# Fitting a Minibinder to the Ribonuclease P Protein

A phenylalanine on the target's first helix lies beside a hydrophobic strand, in a site bordered by lysines and arginines. The target is the protein component of ribonuclease P from Actinomyces, and the binder is a 75-residue miniprotein. Every structure and binding outcome described here was computed rather than measured.

Target sequence: MLRSDDFAVAVRSGVRSGNRRIVVHYRAGETGDTSPALVGVVVPKKQVARATHRNRIKRRLRALMRARVDTLAPGSRLVVRGLAGADGASSRQLGADVDHLLARCRDLSAQGRRR

Starting binder: GIRLEFVRHGDVWRASATDPSDDGIDPMLFKHSSEEAARRRFASIIESLLREPELIRELGLSLEFFRAALRELRQ

Predicted complex (target, then binder):
Amino acid sequence: MLRSDDFAVAVRSGVRSGNRRIVVHYRAGETGDTSPALVGVVVPKKQVARATHRNRIKRRLRALMRARVDTLAPGSRLVVRGLAGADGASSRQLGADVDHLLARCRDLSAQGRRR
Amino acid sequence: GIRLEFVRHGDVWRASATDPSDDGIDPMLFKHSSEEAARRRFASIIESLLREPELIRELGLSLEFFRAALRELRQ
Repeated sequence: MLRSDDFAVAVRSGVRSGNRRIVVHYRAGETGDTSPALVGVVVPKKQVARATHRNRIKRRLRALMRARVDTLAPGSRLVVRGLAGADGASSRQLGADVDHLLARCRDLSAQGRRR
Repeated sequence: GIRLEFVRHGDVWRASATDPSDDGIDPMLFKHSSEEAARRRFASIIESLLREPELIRELGLSLEFFRAALRELRQ
């Protein structure tokens, strides 16, 4: 069985949830997958034109994901995209966003699996 | 250039790559048993992404970031 790209599987075949500040792409690991969880953080130029602003948003999102790593099941793949609304948002607000959107993604993933 | 970070937390290694000049994706690897294991996983992930250039472009990311990161990981 071919294994797809770790980030590609989250984006193309996973679920997503978002707001004006971030989008979370999520794919649960395959049954029996024991690989460490993987998180990618991206802030596209089209969303935030200034590199220093993109880097600040990335640093905040990376810190938030490091603090939450133990909640990620083995084999999980996550891509967190920072949007224009993340520029100027506090770490507290972005943390609440991550928690809410990831919970939503887990619910959506579970709904798709009940069939 | 690409900055690689390998940080030890207790008995596991966490790793990330950043590009201060570009908006490429920054992989974060969690709970590897060694820096070498994290480095190998980074290289594998980046090789996989480079096989999907359309995905990289759809996300608004830079192919050059991933090529540079792979070169840095293999030094």

Each mutant was made from the template, meaning the best design up to that point.

## The first helix and neighbouring strands

The first edit, I45K, replaced an isoleucine in the binder's first helix that rested against target F7 and L38. In predicted binding, the mutant underperformed the template. It could not be placed reliably on the target, perhaps because a charged side chain is costly to bury against these nonpolar residues.

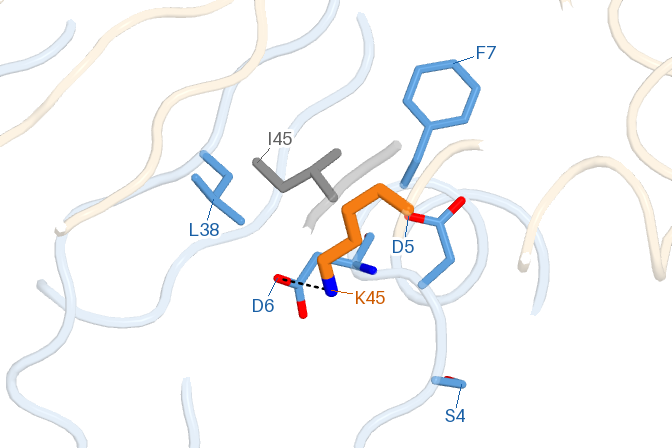
I45K near target F7 and L38, with the old side chain gray, the new one orange and target residues blue. The close-ups each come from a single predicted structure, whose polar contacts are dashed; the text goes by what most predictions agree on, which may be fewer bonds.

I45W put tryptophan at the same spot, while F30V shortened a third-strand residue touching target V39 and V69. Checked in silico, the pair looked like a wash and was not kept. W45 retained target F7 and L38 and added D6, and V30 met target L38. Position 45 apparently tolerated hydrophobic bulk, though the edits may have offset each other.

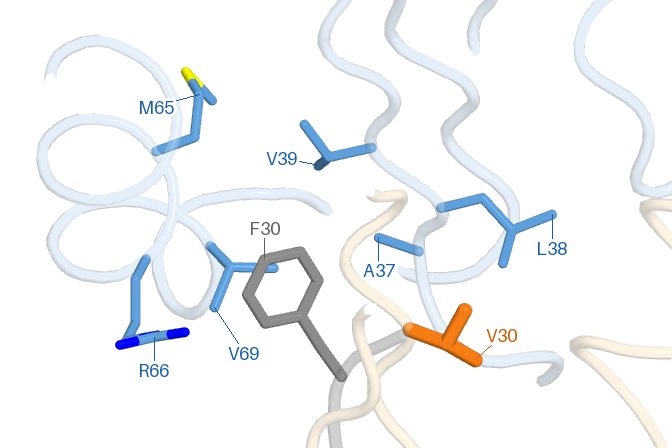
F30V among target L38, V39 and V69.

I45V next trimmed that isoleucine, and R14V replaced a second-strand arginine that grazed target R66. Predicted affinity came out ahead, and this mutant became the template. V14 settled against target R66, whereas V45 only brushed target L38. Removing a positive charge near an arginine may have helped, but neither edit was tested alone.

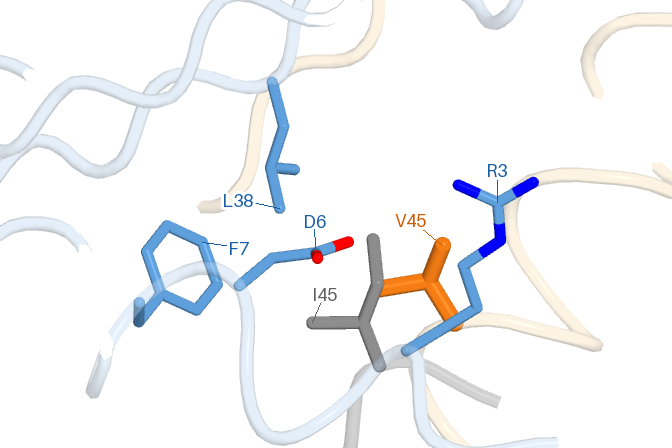
I45V beside target D6, F7 and L38.

V12I enlarged a second-strand residue just within reach of target V69, and R51E reversed a first-helix charge that had no steady partner. With both edits, affinity was expected to hold steady, and the template stayed. I12 lay against target R66 and V69, and E51 formed a salt bridge with target R3. Losses elsewhere, including the bridge from binder E58 to target R12, may have cancelled these gains.

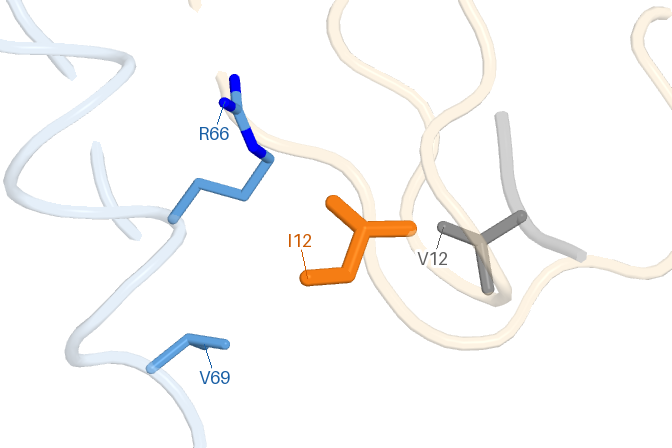
V12I near target R66 and V69, with the old binder laid onto the new pose.

## The third strand and its surroundings

D22G and P27A altered the binder's third strand, where D22 skimmed target R54 and K58 and P27 touched target F7. The mutant's modelled binding far outperformed the template's, and both edits were kept. A27 still met target F7, G22 made only light contacts, and binder S21 gained a backbone hydrogen bond to target R54. Proline fits poorly in most strands, so its removal may have eased pairing with the target, although the glycine could also have contributed.

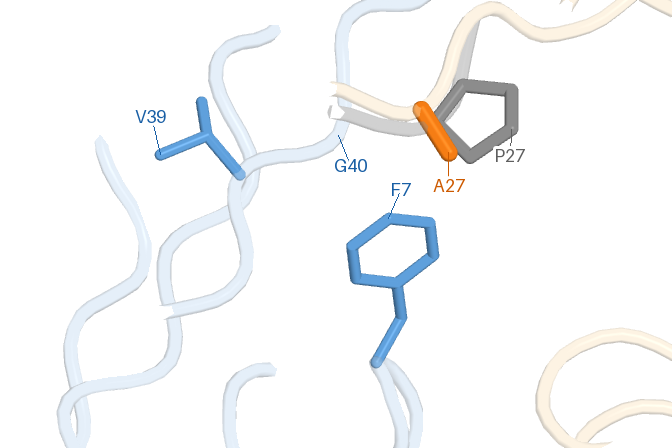
P27A beside target F7, V39 and G40.

A27K then placed lysine at that contact with target F7, and V14M lengthened a residue now leaning on target R62. In silico, this looked like a severe downgrade. Both new side chains touched R62, bringing the lysine close to a like charge, and binder D26 lost its backbone hydrogen bond to target V41. Repulsion plausibly disturbed the strand pairing.

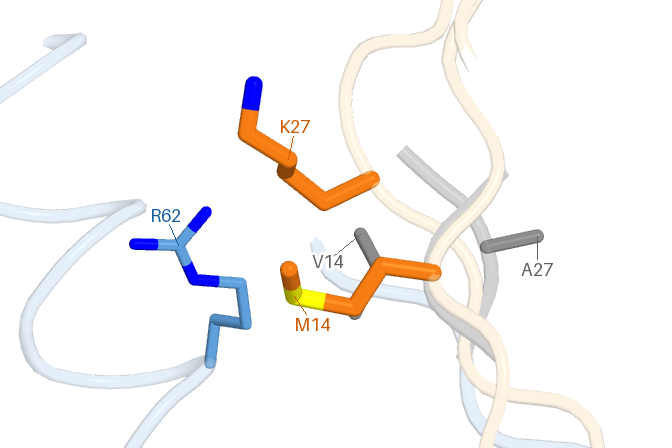
A27K and V14M near target R62, with the old binder superimposed on the new pose.

I25V shortened a third-strand residue nestled against target F7 and V42, while R41D reversed a first-helix charge near target R77. Set against the template, computed affinity came out behind. D41 found no lasting partner, V25 scarcely reached the target, and binder D26 lost its salt bridge to target K58. Looser packing may have outweighed any relief from separating two arginines.

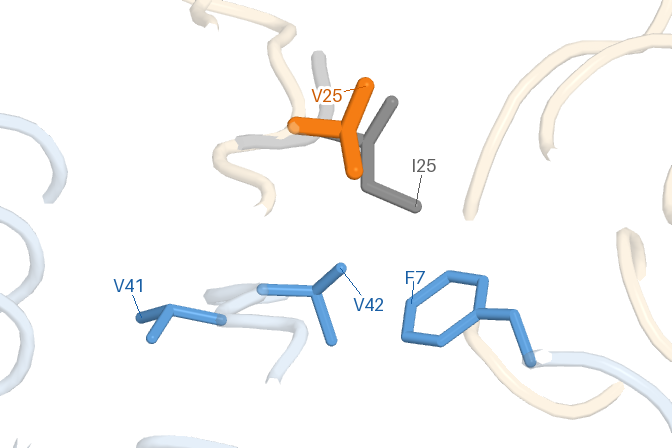
I25V with target F7, V41 and V42.

## The second helix and the loop beyond

G22D restored the third-strand aspartate where glycine grazed target R54, N55 and K58, and G60Q replaced a loop glycine lightly touching target P44. The prediction was that affinity would rise, so the mutant became the template. Q60 lay against target P44 and Q47 and hydrogen-bonded to Q47 and R81, while D22 made a backbone hydrogen bond to target R54. Glutamine's amide, both donor and acceptor, probably suited this polar rim, though its share of the gain was not isolated.

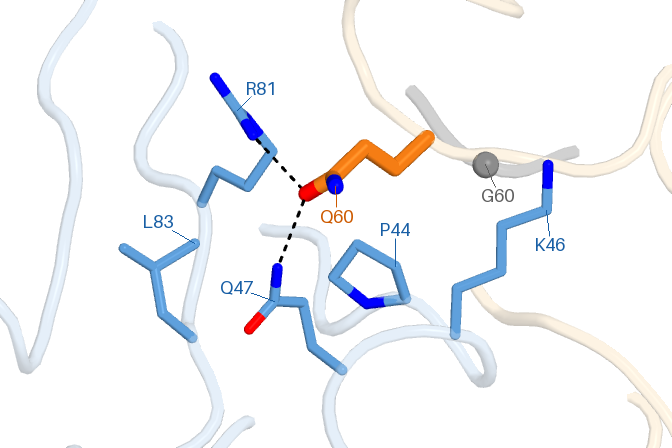
G60Q among target P44, K46, Q47 and R81.

Q60R exchanged that glutamine for arginine, and L59Y replaced a second-helix leucine seated against target V11, H25 and R81. Predicted binding fell far short of the template's. Y59 lacked the contact with target H25, and R60 gave up the glutamine's hydrogen bonds and approached target K46. Charge repulsion and a poorly fitting ring were both possible causes.

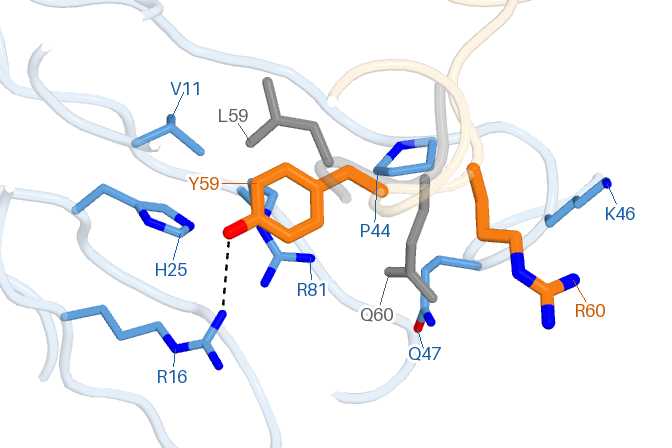
L59Y and Q60R with target V11, H25, K46 and R81.

## The central strand and flanking contacts

D26P changed a third-strand aspartate that paired its backbone with target V41 and formed salt bridges with target K58 and R62. By computation, it looked like a major downgrade. P26 touched target F7 and V42 but made none of those bonds. Proline has neither a backbone NH nor a charge, which probably explains the loss.

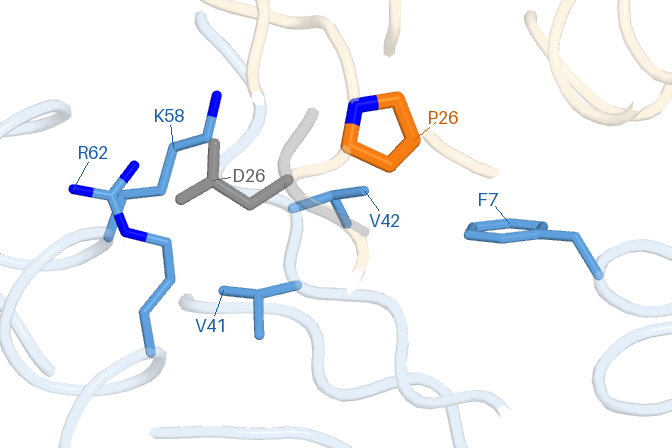
D26P with target F7, V41, V42, K58 and R62.

V14I enlarged the binder's valine beside target R62, and L49K replaced a first-helix leucine covering target F7 and A8. Modelled affinity came out far behind. I14 shifted to target R66, K49 made no stable contact, and binder V45 lost its contact with target F7. As at position 45, lysine seemed ill suited to this nonpolar patch.

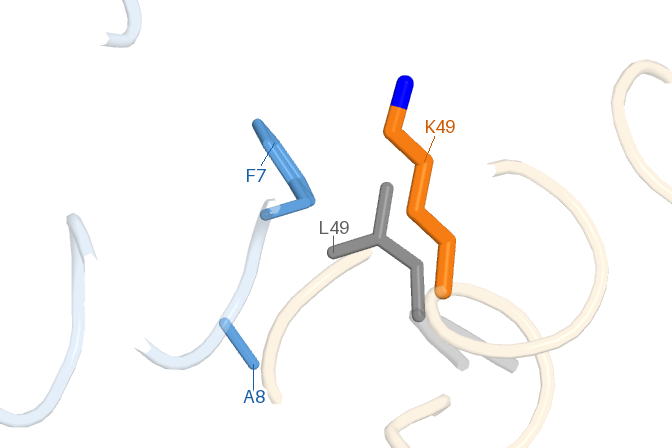
L49K beside target F7 and A8.

L59A cut back the leucine on target V11, H25 and R81, while Q60F removed the amide bonded to target Q47 and R81. With these edits, affinity was predicted to fall steeply. A59 made only glancing contacts, and F60 lay against target V42 and V79. The ring apparently could not make up for the lost packing and hydrogen bonds.

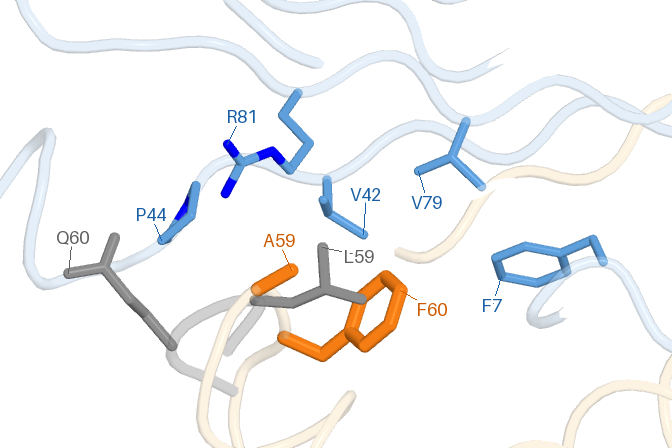
Q60F and L59A near target V42, P44, V79 and R81, with the old binder laid onto the new pose.

Q60F was also combined with A27F, which enlarged the alanine next to target F7. This mutant's computed binding greatly underperformed the template's. F27 spread across target F7, L38 and G40 as binder I25 lost hold of F7, and F60 touched target P44 and K46 without hydrogen bonding. Crowding at position 27 was plausible, but the missing glutamine, common to both mutants, could also have been responsible.

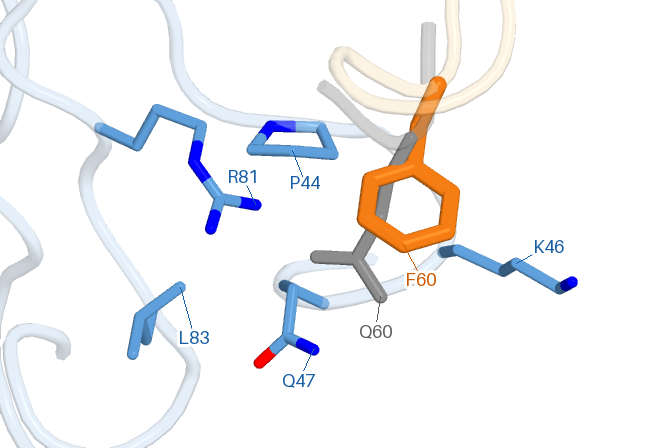
Q60F among target P44, K46, Q47 and R81.

D26L substituted leucine for the aspartate that engaged target V41, K58 and R62. Checked in silico, it looked like a large step down. L26 merely brushed target V41 and V42, and hydrogen bonds from binder P20, S21 and D23 disappeared. Because leucine retains a backbone NH, the result suggested that the acidic side chain itself mattered.

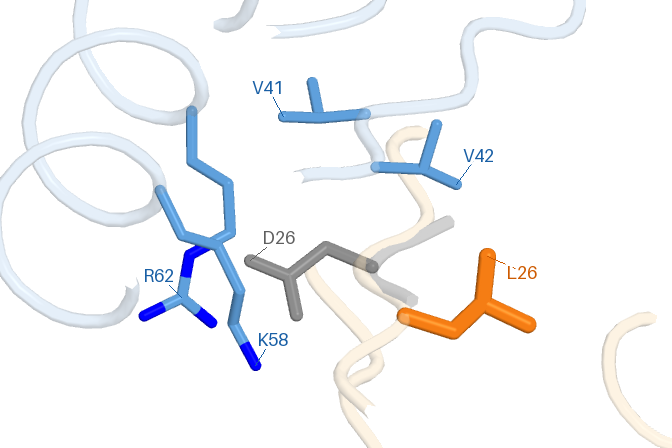
D26L with target V41, V42, K58 and R62.

## The loops and edges of the interface

D19E lengthened a second-strand residue that skimmed target R54, and L61W replaced a loop leucine resting on target V42 and P44. Predicted affinity trailed the template's by a wide margin. E19 had no steady partner, and W61 kept only target V42, which binder I25 no longer reached. The bulky indole may have displaced that isoleucine.

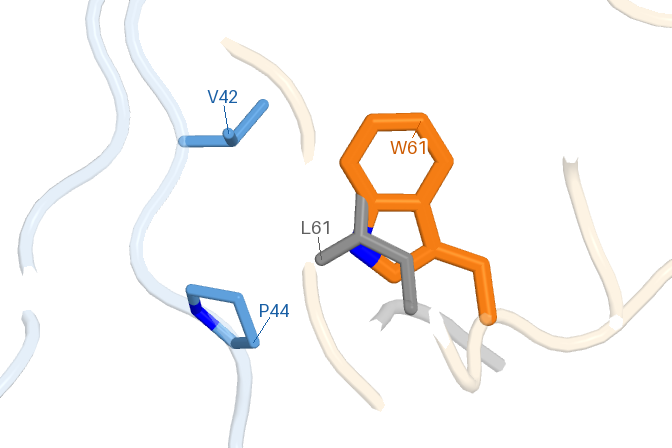
L61W beside target V42 and P44.

E52H altered the loop between the binder's helices, where glutamate formed a salt bridge with target R12. With histidine there, affinity was expected to rise, and the mutant became the template. H52 hydrogen-bonded to target D5 and R12 and lay against D5 and A8, while binder S48 and R51 also engaged D5. Removing a negative charge probably let this region approach the target's aspartate.

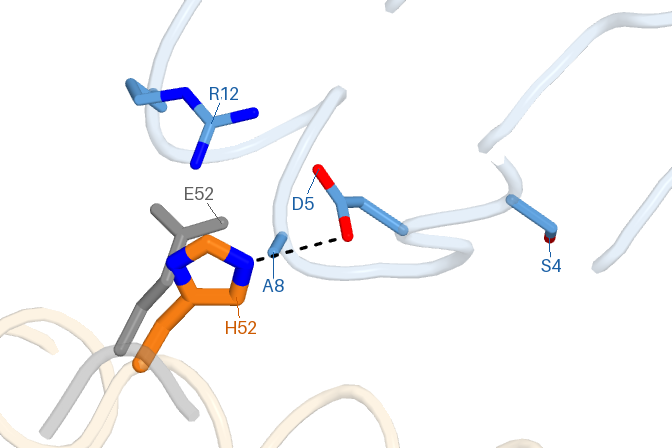
E52H among target S4, D5, A8 and R12.

M28L replaced a third-strand methionine tucked against target V39, M65 and R66, and E58D shortened a second-helix glutamate bridged to target R16. Predicted binding paralleled the template's, and neither edit was kept. L28 preserved the methionine's contacts, including its backbone hydrogen bond to target V39, whereas D58 lost the salt bridge. Leucine thus seemed an adequate substitute, and the bridge of little importance.

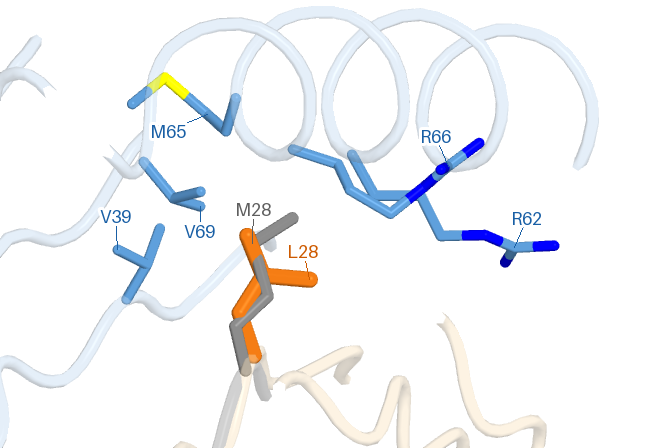
M28L with target V39, M65 and R66.

## The whole interface

The best design was the E52H mutant, which also carried R14V, P27A, I45V and G60Q, position 22 having returned to aspartate. Its interface was modelled with confidence, and its predicted binding was far better than that of the starting design.

Final binder: GIRLEFVRHGDVWVASATDPSDDGIDAMLFKHSSEEAARRRFASVIESLLRHPELIRELQLSLEFFRAALRELRQ

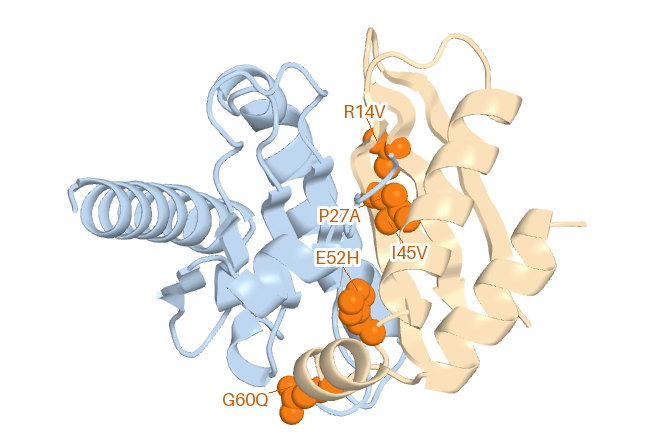
The final complex, with the target pale blue, the binder pale orange and side chains that differ from the start as orange spheres.

The predictions favor a binder strand that pairs with target V39 and V41 through positions 28 and 26. The clearest requirement is aspartate at 26, facing target K58 and R62, while methionine or leucine can serve at 28. Around target F7, they favor a nonpolar cluster of isoleucine at 25, alanine at 27, valine at 45 and leucine at 49. Toward the edges, they favor histidine at 52 by target D5 and R12, valine at 14 by the target's arginines, and leucines at 59 and 61 flanking a hydrogen-bonding glutamine at 60.

Only positions 26, 45 and 52 were edited alone, so the other preferences are less certain. Within that limit, the predictions argue against removing the aspartate at 26, placing lysine against target F7, adding positive charge near target R62 or K46, and introducing large aromatic rings at binder positions 27 and 59 to 61.